# An antibody against a plasmid stabilization protein

A glutamate on a helix of the target, a plasmid stabilization protein from the Patescibacteria group, lay between two phenylalanines and two serines of the starting antibody Fv. All structures and binding outcomes described here were computed, not measured.

Target: MYRPTYTRRFEKEIKKFPKKEQVGILEKIESILENPRKFSIKLETTQPTVYRLRAGEYRIFFGLDDREKIMKIAKVERRTTQTYR

Starting Fv: VH: DVQLQESGPSLVKPSQTLSLTCSVTGDLLKFFFISWIRKFPGNRLEYMGYVSVSGKTYYNPSLKSRISITRDTSKNQYYLDLNSVTTEDTATYYCANFPLPYWGQGTLVTVSA VL: DIVLTQSPATLSVTPGNSVSLSCRASQSVDALLHWYQQKSHESPRLLIKAASTRVSGIPSRFSGSGSGTDFTLSINSVETEDFGMYFCQQSQSRPLTFGGGTKLEIK

The predicted pose of the binder on its target:
Amino acid sequence: MYRPTYTRRFEKEIKKFPKKEQVGILEKIESILENPRKFSIKLETTQPTVYRLRAGEYRIFFGLDDREKIMKIAKVERRTTQTYR
Amino acid sequence: DVQLQESGPSLVKPSQTLSLTCSVTGDLLKFFFISWIRKFPGNRLEYMGYVSVSGKTYYNPSLKSRISITRDTSKNQYYLDLNSVTTEDTATYYCANFPLPYWGQGTLVTVSA
Amino acid sequence: DIVLTQSPATLSVTPGNSVSLSCRASQSVDALLHWYQQKSHESPRLLIKAASTRVSGIPSRFSGSGSGTDFTLSINSVETEDFGMYFCQQSQSRPLTFGGGTKLEIK
């Protein structure tokens, strides 16, 4: 099981959202700790590798350190959606 | 800043339930999992278990029939219940965040008749 | 359970000298072995994570080495504030387990 760590950027960003949604984001991160790669999308080929996880209306970006078994949560943002009206 | 503090009775009679509270202040993200650890008089440390943000628990098999770890996220409080205690449960009890970089100051619980 | 055996149980040292503390695991823990310091009346403090990574704010006189089953914590030029208990802890397998500790005391 990977152990989550959080950047200062992520901490600032998540606090902007309603508390119920903060809990939902954290629960989604928890749900993938056993196999983060299986449940996320690899986004970049540059170092370090970045993965993306969707949590409802949010996108969560993270890196992995396999030696220390750490999932480093780098940022979270609300998804941009287009709607037809 | 992040702080953890244990509270509860310092003396419990044999056969009773030991109940402790861990109060957390500061950043909730650093307490994604809250663990309970105890230190026996001979300096032996035992990992007791954890509870996650979603309420999932893990208990050390040596304690599984006696231990319950719960939480109230609205109060940032985490609870340890240990049933049917004996004098062998006398220890200093700590709460800590997983993977254990931050620990509470500990509370000594003596089990005595 | 993975058993961690620490040796020696007690280590007496004159300040300014260097020491090494041993931790041996009953089976491989890869690099997932961590070192804690606990002084009298204080909570444990994490010194070294993942065998060799010093935690931010920990003095450079502390270093860790090893992998698999054999691990060492080294303290160069021991200072008076370094006396106390030292524990190793593994996170490879649940339950998480601790070593029995090494007491570092003044000679």

Numbering is sequential along each chain, making that glutamate target E30. The heavy chain covered its surroundings, while the light chain met the target's R67–K69 stretch.

## The heavy-chain loops and the target's first strand

Trial 1, heavy-chain F33W+V53A+F98E, was predicted to bind better and became the incumbent. W33 kept the packing on target E30 and L33 and added R3 and P4. A53 traded packing on target L26 for a backbone hydrogen bond to E30, and E98 formed a salt bridge with target R3, where phenylalanine had only packed. The pose shifted too, and no single substitution could be credited.

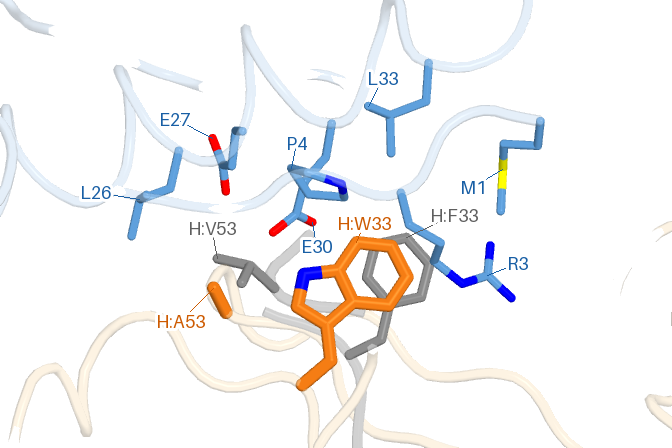
Heavy-chain F33W+V53A, old side chains gray and new orange, with target residues including P4, L26, E30 and L33 in blue. Dashes in these pictures mark polar contacts in a single prediction; a bond that most other predictions lack is treated as absent in the text.

Trial 2, heavy-chain P99L, left predicted binding unchanged and was not kept. Leucine lay against target R3 instead of T5, apparently an even exchange.

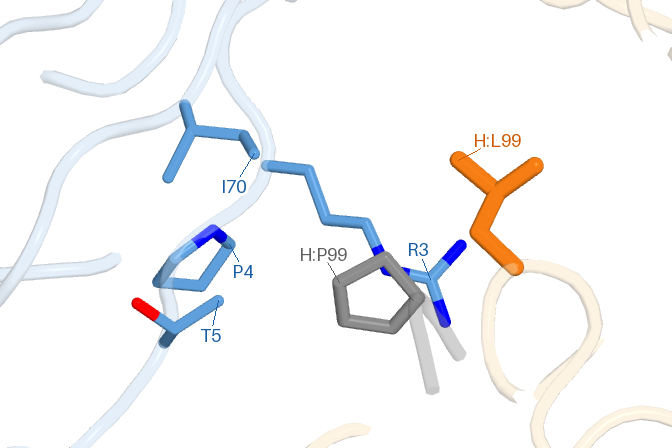
Heavy-chain P99L with target R3, P4, T5 and I70.

In trial 3, light-chain P95L was expected to enhance affinity and was carried forward. Neither residue held a steady target contact. However, light-chain S91 and S93 gained backbone hydrogen bonds to target R3, while heavy-chain W33 lost its packing there and E98 its salt bridge. Removing proline may have let the light-chain loop settle around the arginine.

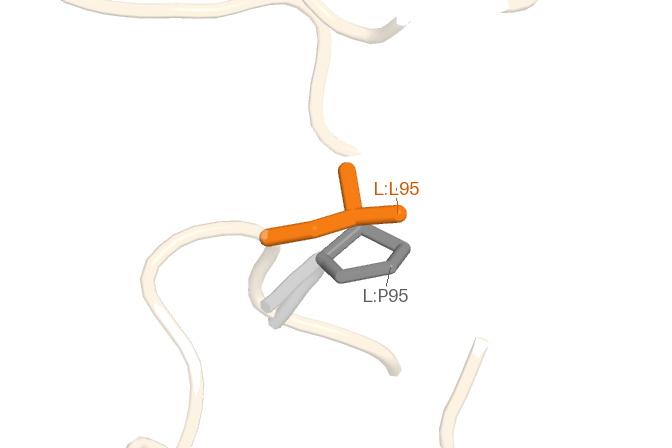
The site of light-chain P95L.

## CDR-H1, CDR-H2 and the helical face

Trial 4, heavy-chain L28Q+S52F+A53R+P99D, scored far below the incumbent. F52 packed around target E30 but lost serine's hydrogen bond, R53 left target Y6 and L26, and Q28 left target R8 and E11. D99 only grazed target R3, whereas proline had rested on R3, T5 and I70. The pose changed, perhaps because CDR-H2 had little room for bulk.

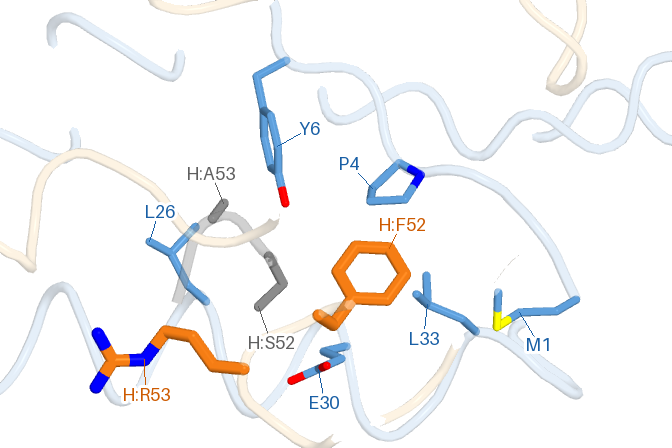
Heavy-chain S52F+A53R with target residues including Y6, L26 and E30.

Trial 5 joined heavy-chain A53L+S54P+E98A to light-chain S91T and was predicted to be very damaging. Proline has neither a hydroxyl nor a backbone NH, and both hydrogen bonds from heavy-chain position 54 to target E30 vanished. The light chain also lost its hydrogen bonds to target R3, so either site could have been responsible.

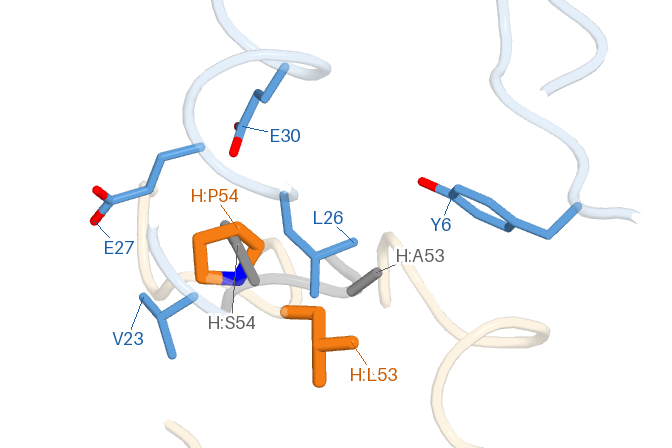
Heavy-chain A53L+S54P with target residues including L26, E27 and E30.

Heavy-chain L28S+F32M+E98I+P99L, trial 6, was predicted to be tolerated but did not displace the incumbent. S28 replaced packing on target R8 and E11 with a hydrogen bond to E11, and L99 retained only target R3. Heavy-chain positions 32 and 98 had little contact to lose.

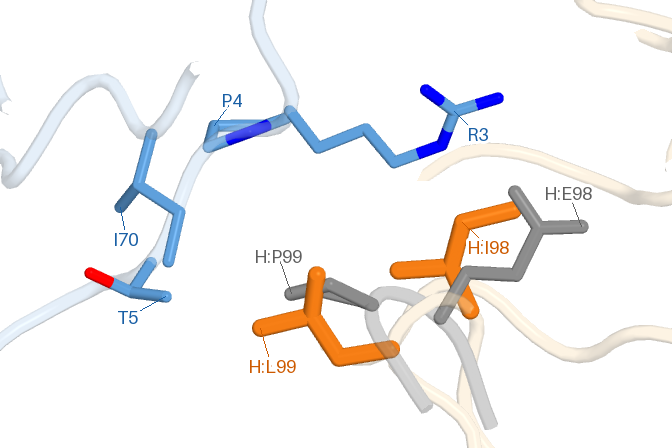
Heavy-chain E98I+P99L with target R3, P4, T5 and I70.

With heavy-chain L28N+F31Q+K56Y in trial 7, predicted binding was reduced. F31 had nestled among target Y6, F10, E11, I14 and L26, a largely nonpolar patch that polar glutamine failed to engage. Y56 also gave up a salt bridge to target E27, and N28 lost target E11, so the cost may have been shared.

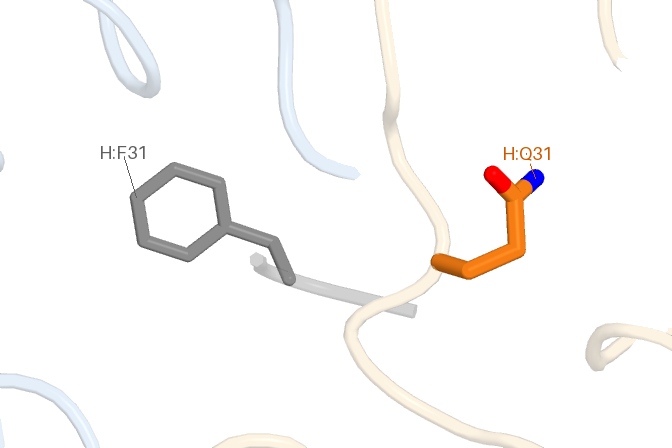
Heavy-chain F31Q, with the old binder laid onto the new pose.

Trial 8, heavy-chain L28S+K30T+S54T, was predicted to bind worse. T54 preserved both hydrogen bonds to target E30, and T30 gained one to target K15. However, S28 merely brushed target E11, heavy-chain A53 left target L26, and the light chain's hydrogen bonds to target R3 disappeared. Since L28S had been tolerated in other company, the indirect losses may have mattered more.

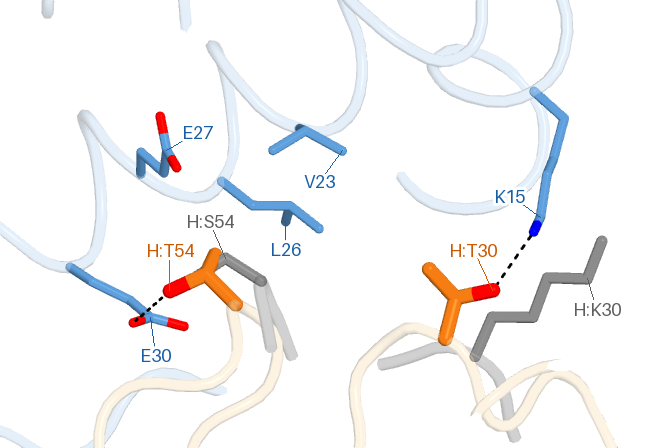
Heavy-chain K30T+S54T with target residues including K15, E27 and E30.

## The light-chain rim and the heavy-chain core

Trial 9, light-chain D30E, scored level with the incumbent and was set aside. The longer side chain formed a salt bridge with target K69, where aspartate had no steady contact, and heavy-chain E98 regained its bridge to target R3. Such pairs often yield little because both charges must shed water.

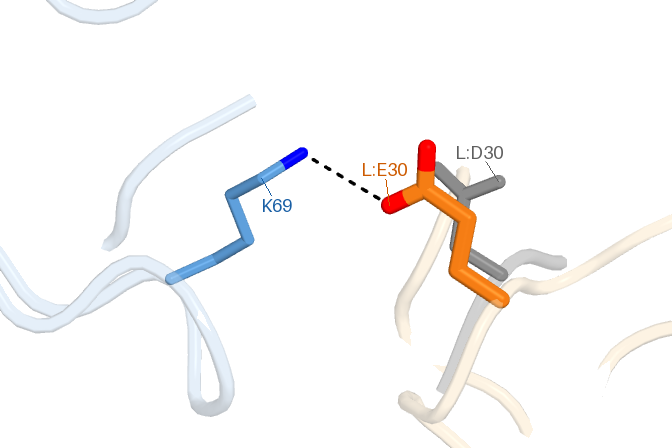
Light-chain D30E with target K69.

Heavy-chain F32L, in trial 10, left predicted binding unchanged, and the incumbent stayed. Neither side chain engaged the target steadily. Elsewhere, heavy-chain K30 gained a hydrogen bond to target Q22, while heavy-chain A53 and P99 lost some packing.

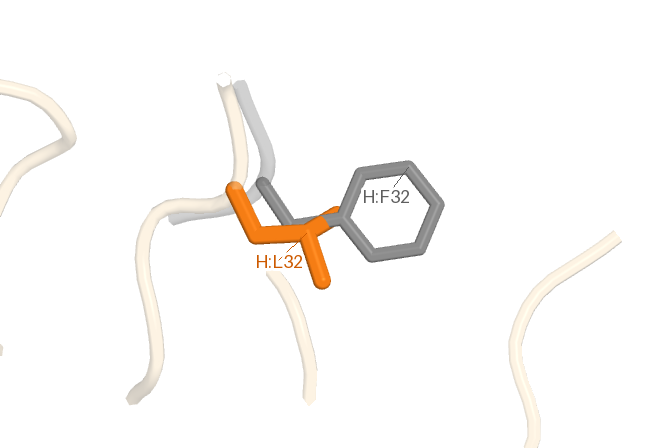
The site of heavy-chain F32L.

Trial 11 combined heavy-chain F31L+S52D+A53S with light-chain T53S and was expected to reduce affinity sharply. No reliable pose emerged, leaving the new contacts unknown. Plausibly, D52 repelled target E30, serine's former partner, and L31 filled the nonpolar patch less well than a ring.

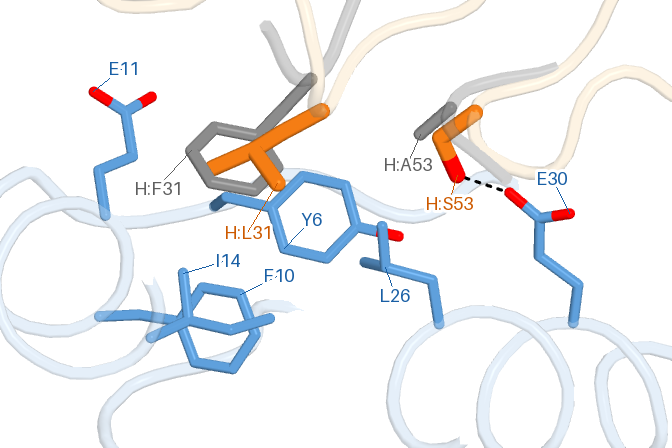
Heavy-chain F31L+A53S with target residues including Y6, F10, I14 and L26.

Trial 12, light-chain Q92Y, was predicted to be tolerated, without a gain to carry forward. Both side chains only skimmed target M1, so the ring apparently found little to grip.

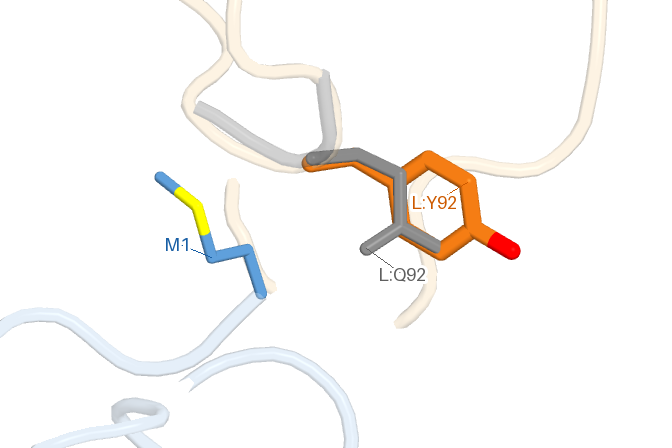
Light-chain Q92Y with target M1.

In trial 13, heavy-chain W33S+S52K with light-chain S52Q+S91Y was predicted to bind far worse. Heavy-chain K52 made a salt bridge to target E30, but S33 lost tryptophan's packing on target P4, E30 and L33. The light-chain substitutions also removed hydrogen bonds to target R67 and R3. A complementary charge evidently could not rescue the combination.

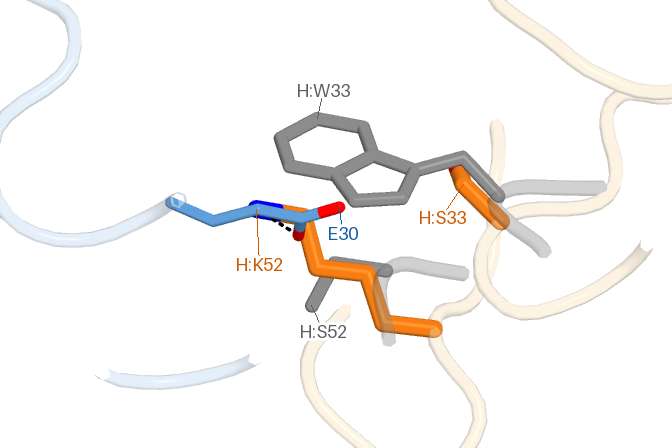
Heavy-chain W33S+S52K with target E30, the old binder laid onto the new pose.

Trial 14, heavy-chain W33F+K56D+P99V with light-chain Q92F, scored far below the incumbent. The complex could not be placed with confidence. D56 would have put an acid by target E27, formerly lysine's partner, and F33 reversed part of trial 1, but neither effect was isolated.

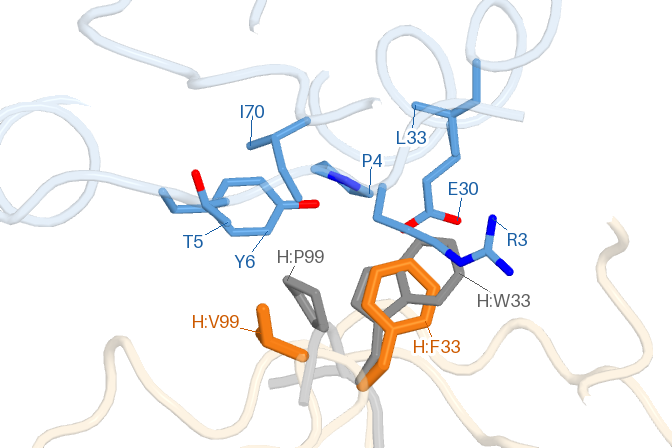
Heavy-chain W33F+P99V laid onto the earlier pose, with target residues including R3, P4, E30 and I70.

## CDR-H1 and the surrounding charges

Trial 15, heavy-chain L29I+F32L+I34P with light-chain D30E, was predicted to be advantageous and became the incumbent. None of these heavy-chain positions touched the target steadily, before or after. Light-chain E30 paired with target K69, and heavy-chain K30 and E98 engaged target Q22 and R3, but those contacts had appeared without benefit when D30E or F32L was tried alone. The contacts therefore did not explain the gain; L29I and I34P may have reshaped the loop, or small effects may have added up.

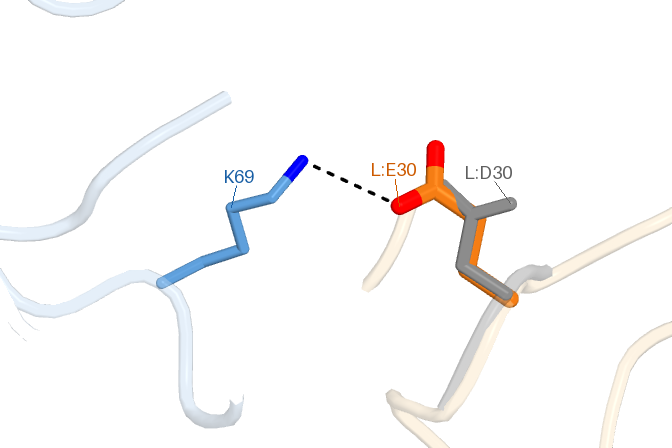
Light-chain D30E beside target K69.

Heavy-chain D27N+S52R+S54D+P99D, trial 16, greatly reduced predicted binding and gave no trustworthy pose. Both serines that had bonded to target E30 were replaced, one by a potentially repelling acid. N27 also lacked the charge for the former salt bridge to target R8, and D99 put a charge where proline had packed.

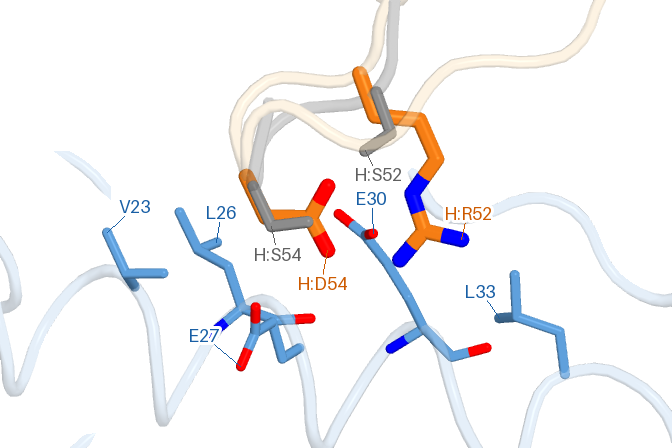
Heavy-chain S52R+S54D laid onto the earlier pose, with target residues including E27 and E30.

Trial 17, heavy-chain D27E+F31A+K56R with light-chain R94W, was predicted to be severely damaging. A31 no longer reached the patch around target Y6, echoing F31Q. Despite conserving charge, heavy-chain E27 lost the bridge to target R8, and R56 left target E27. Light-chain W94 only grazed target M1, where arginine had packed.

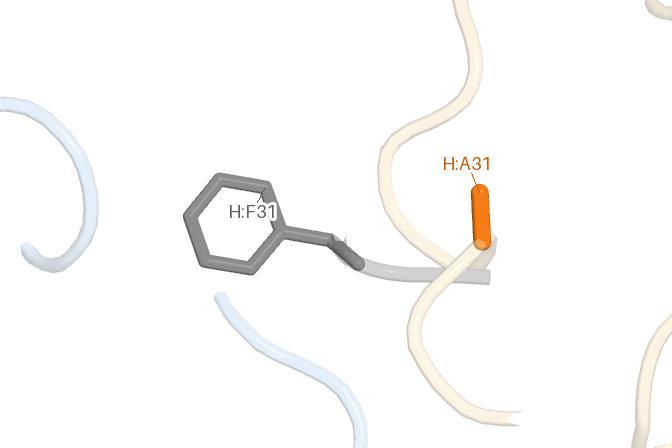
Heavy-chain F31A, with the old binder laid onto the new pose.

## The whole interface

The best design came from trial 15 and was predicted to bind far better than the start, with a confidently modelled interface. It carried heavy-chain L29I+F32L+F33W+I34P+V53A+F98E and light-chain D30E+P95L.

Final Fv: VH: DVQLQESGPSLVKPSQTLSLTCSVTGDLIKFLWPSWIRKFPGNRLEYMGYVSASGKTYYNPSLKSRISITRDTSKNQYYLDLNSVTTEDTATYYCANEPLPYWGQGTLVTVSA VL: DIVLTQSPATLSVTPGNSVSLSCRASQSVEALLHWYQQKSHESPRLLIKAASTRVSGIPSRFSGSGSGTDFTLSINSVETEDFGMYFCQQSQSRLLTFGGGTKLEIK

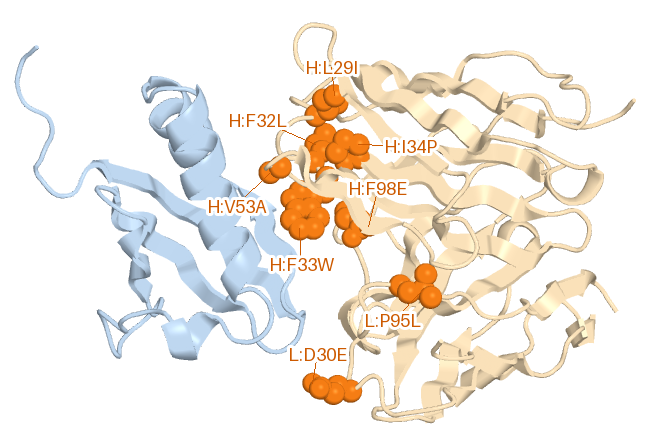
The final complex, target pale blue and binder pale orange, with side chains that differ from the start as orange spheres.

The predictions favored large aromatics in CDR-H1: heavy-chain F31 against target Y6, F10 and I14, and heavy-chain W33 against target P4, E30 and L33. Around target E30 they favored small residues, heavy-chain S52, A53 and S54, offering hydroxyl and backbone hydrogen bonds. Target R3 was held by heavy-chain E98 and P99, both replaceable in trial 6, and by light-chain S91 and S93, whose bonds appeared with leucine at light-chain position 95. Light-chain E30, L32, K49, A50 and S52 covered target R67–K69.

Designs fared worse in the predictions when they lost either aromatic, put bulk or charge at heavy-chain position 52, or brought acids toward target E27 and E30. Because those substitutions came in combinations, each is an inferred risk to avoid.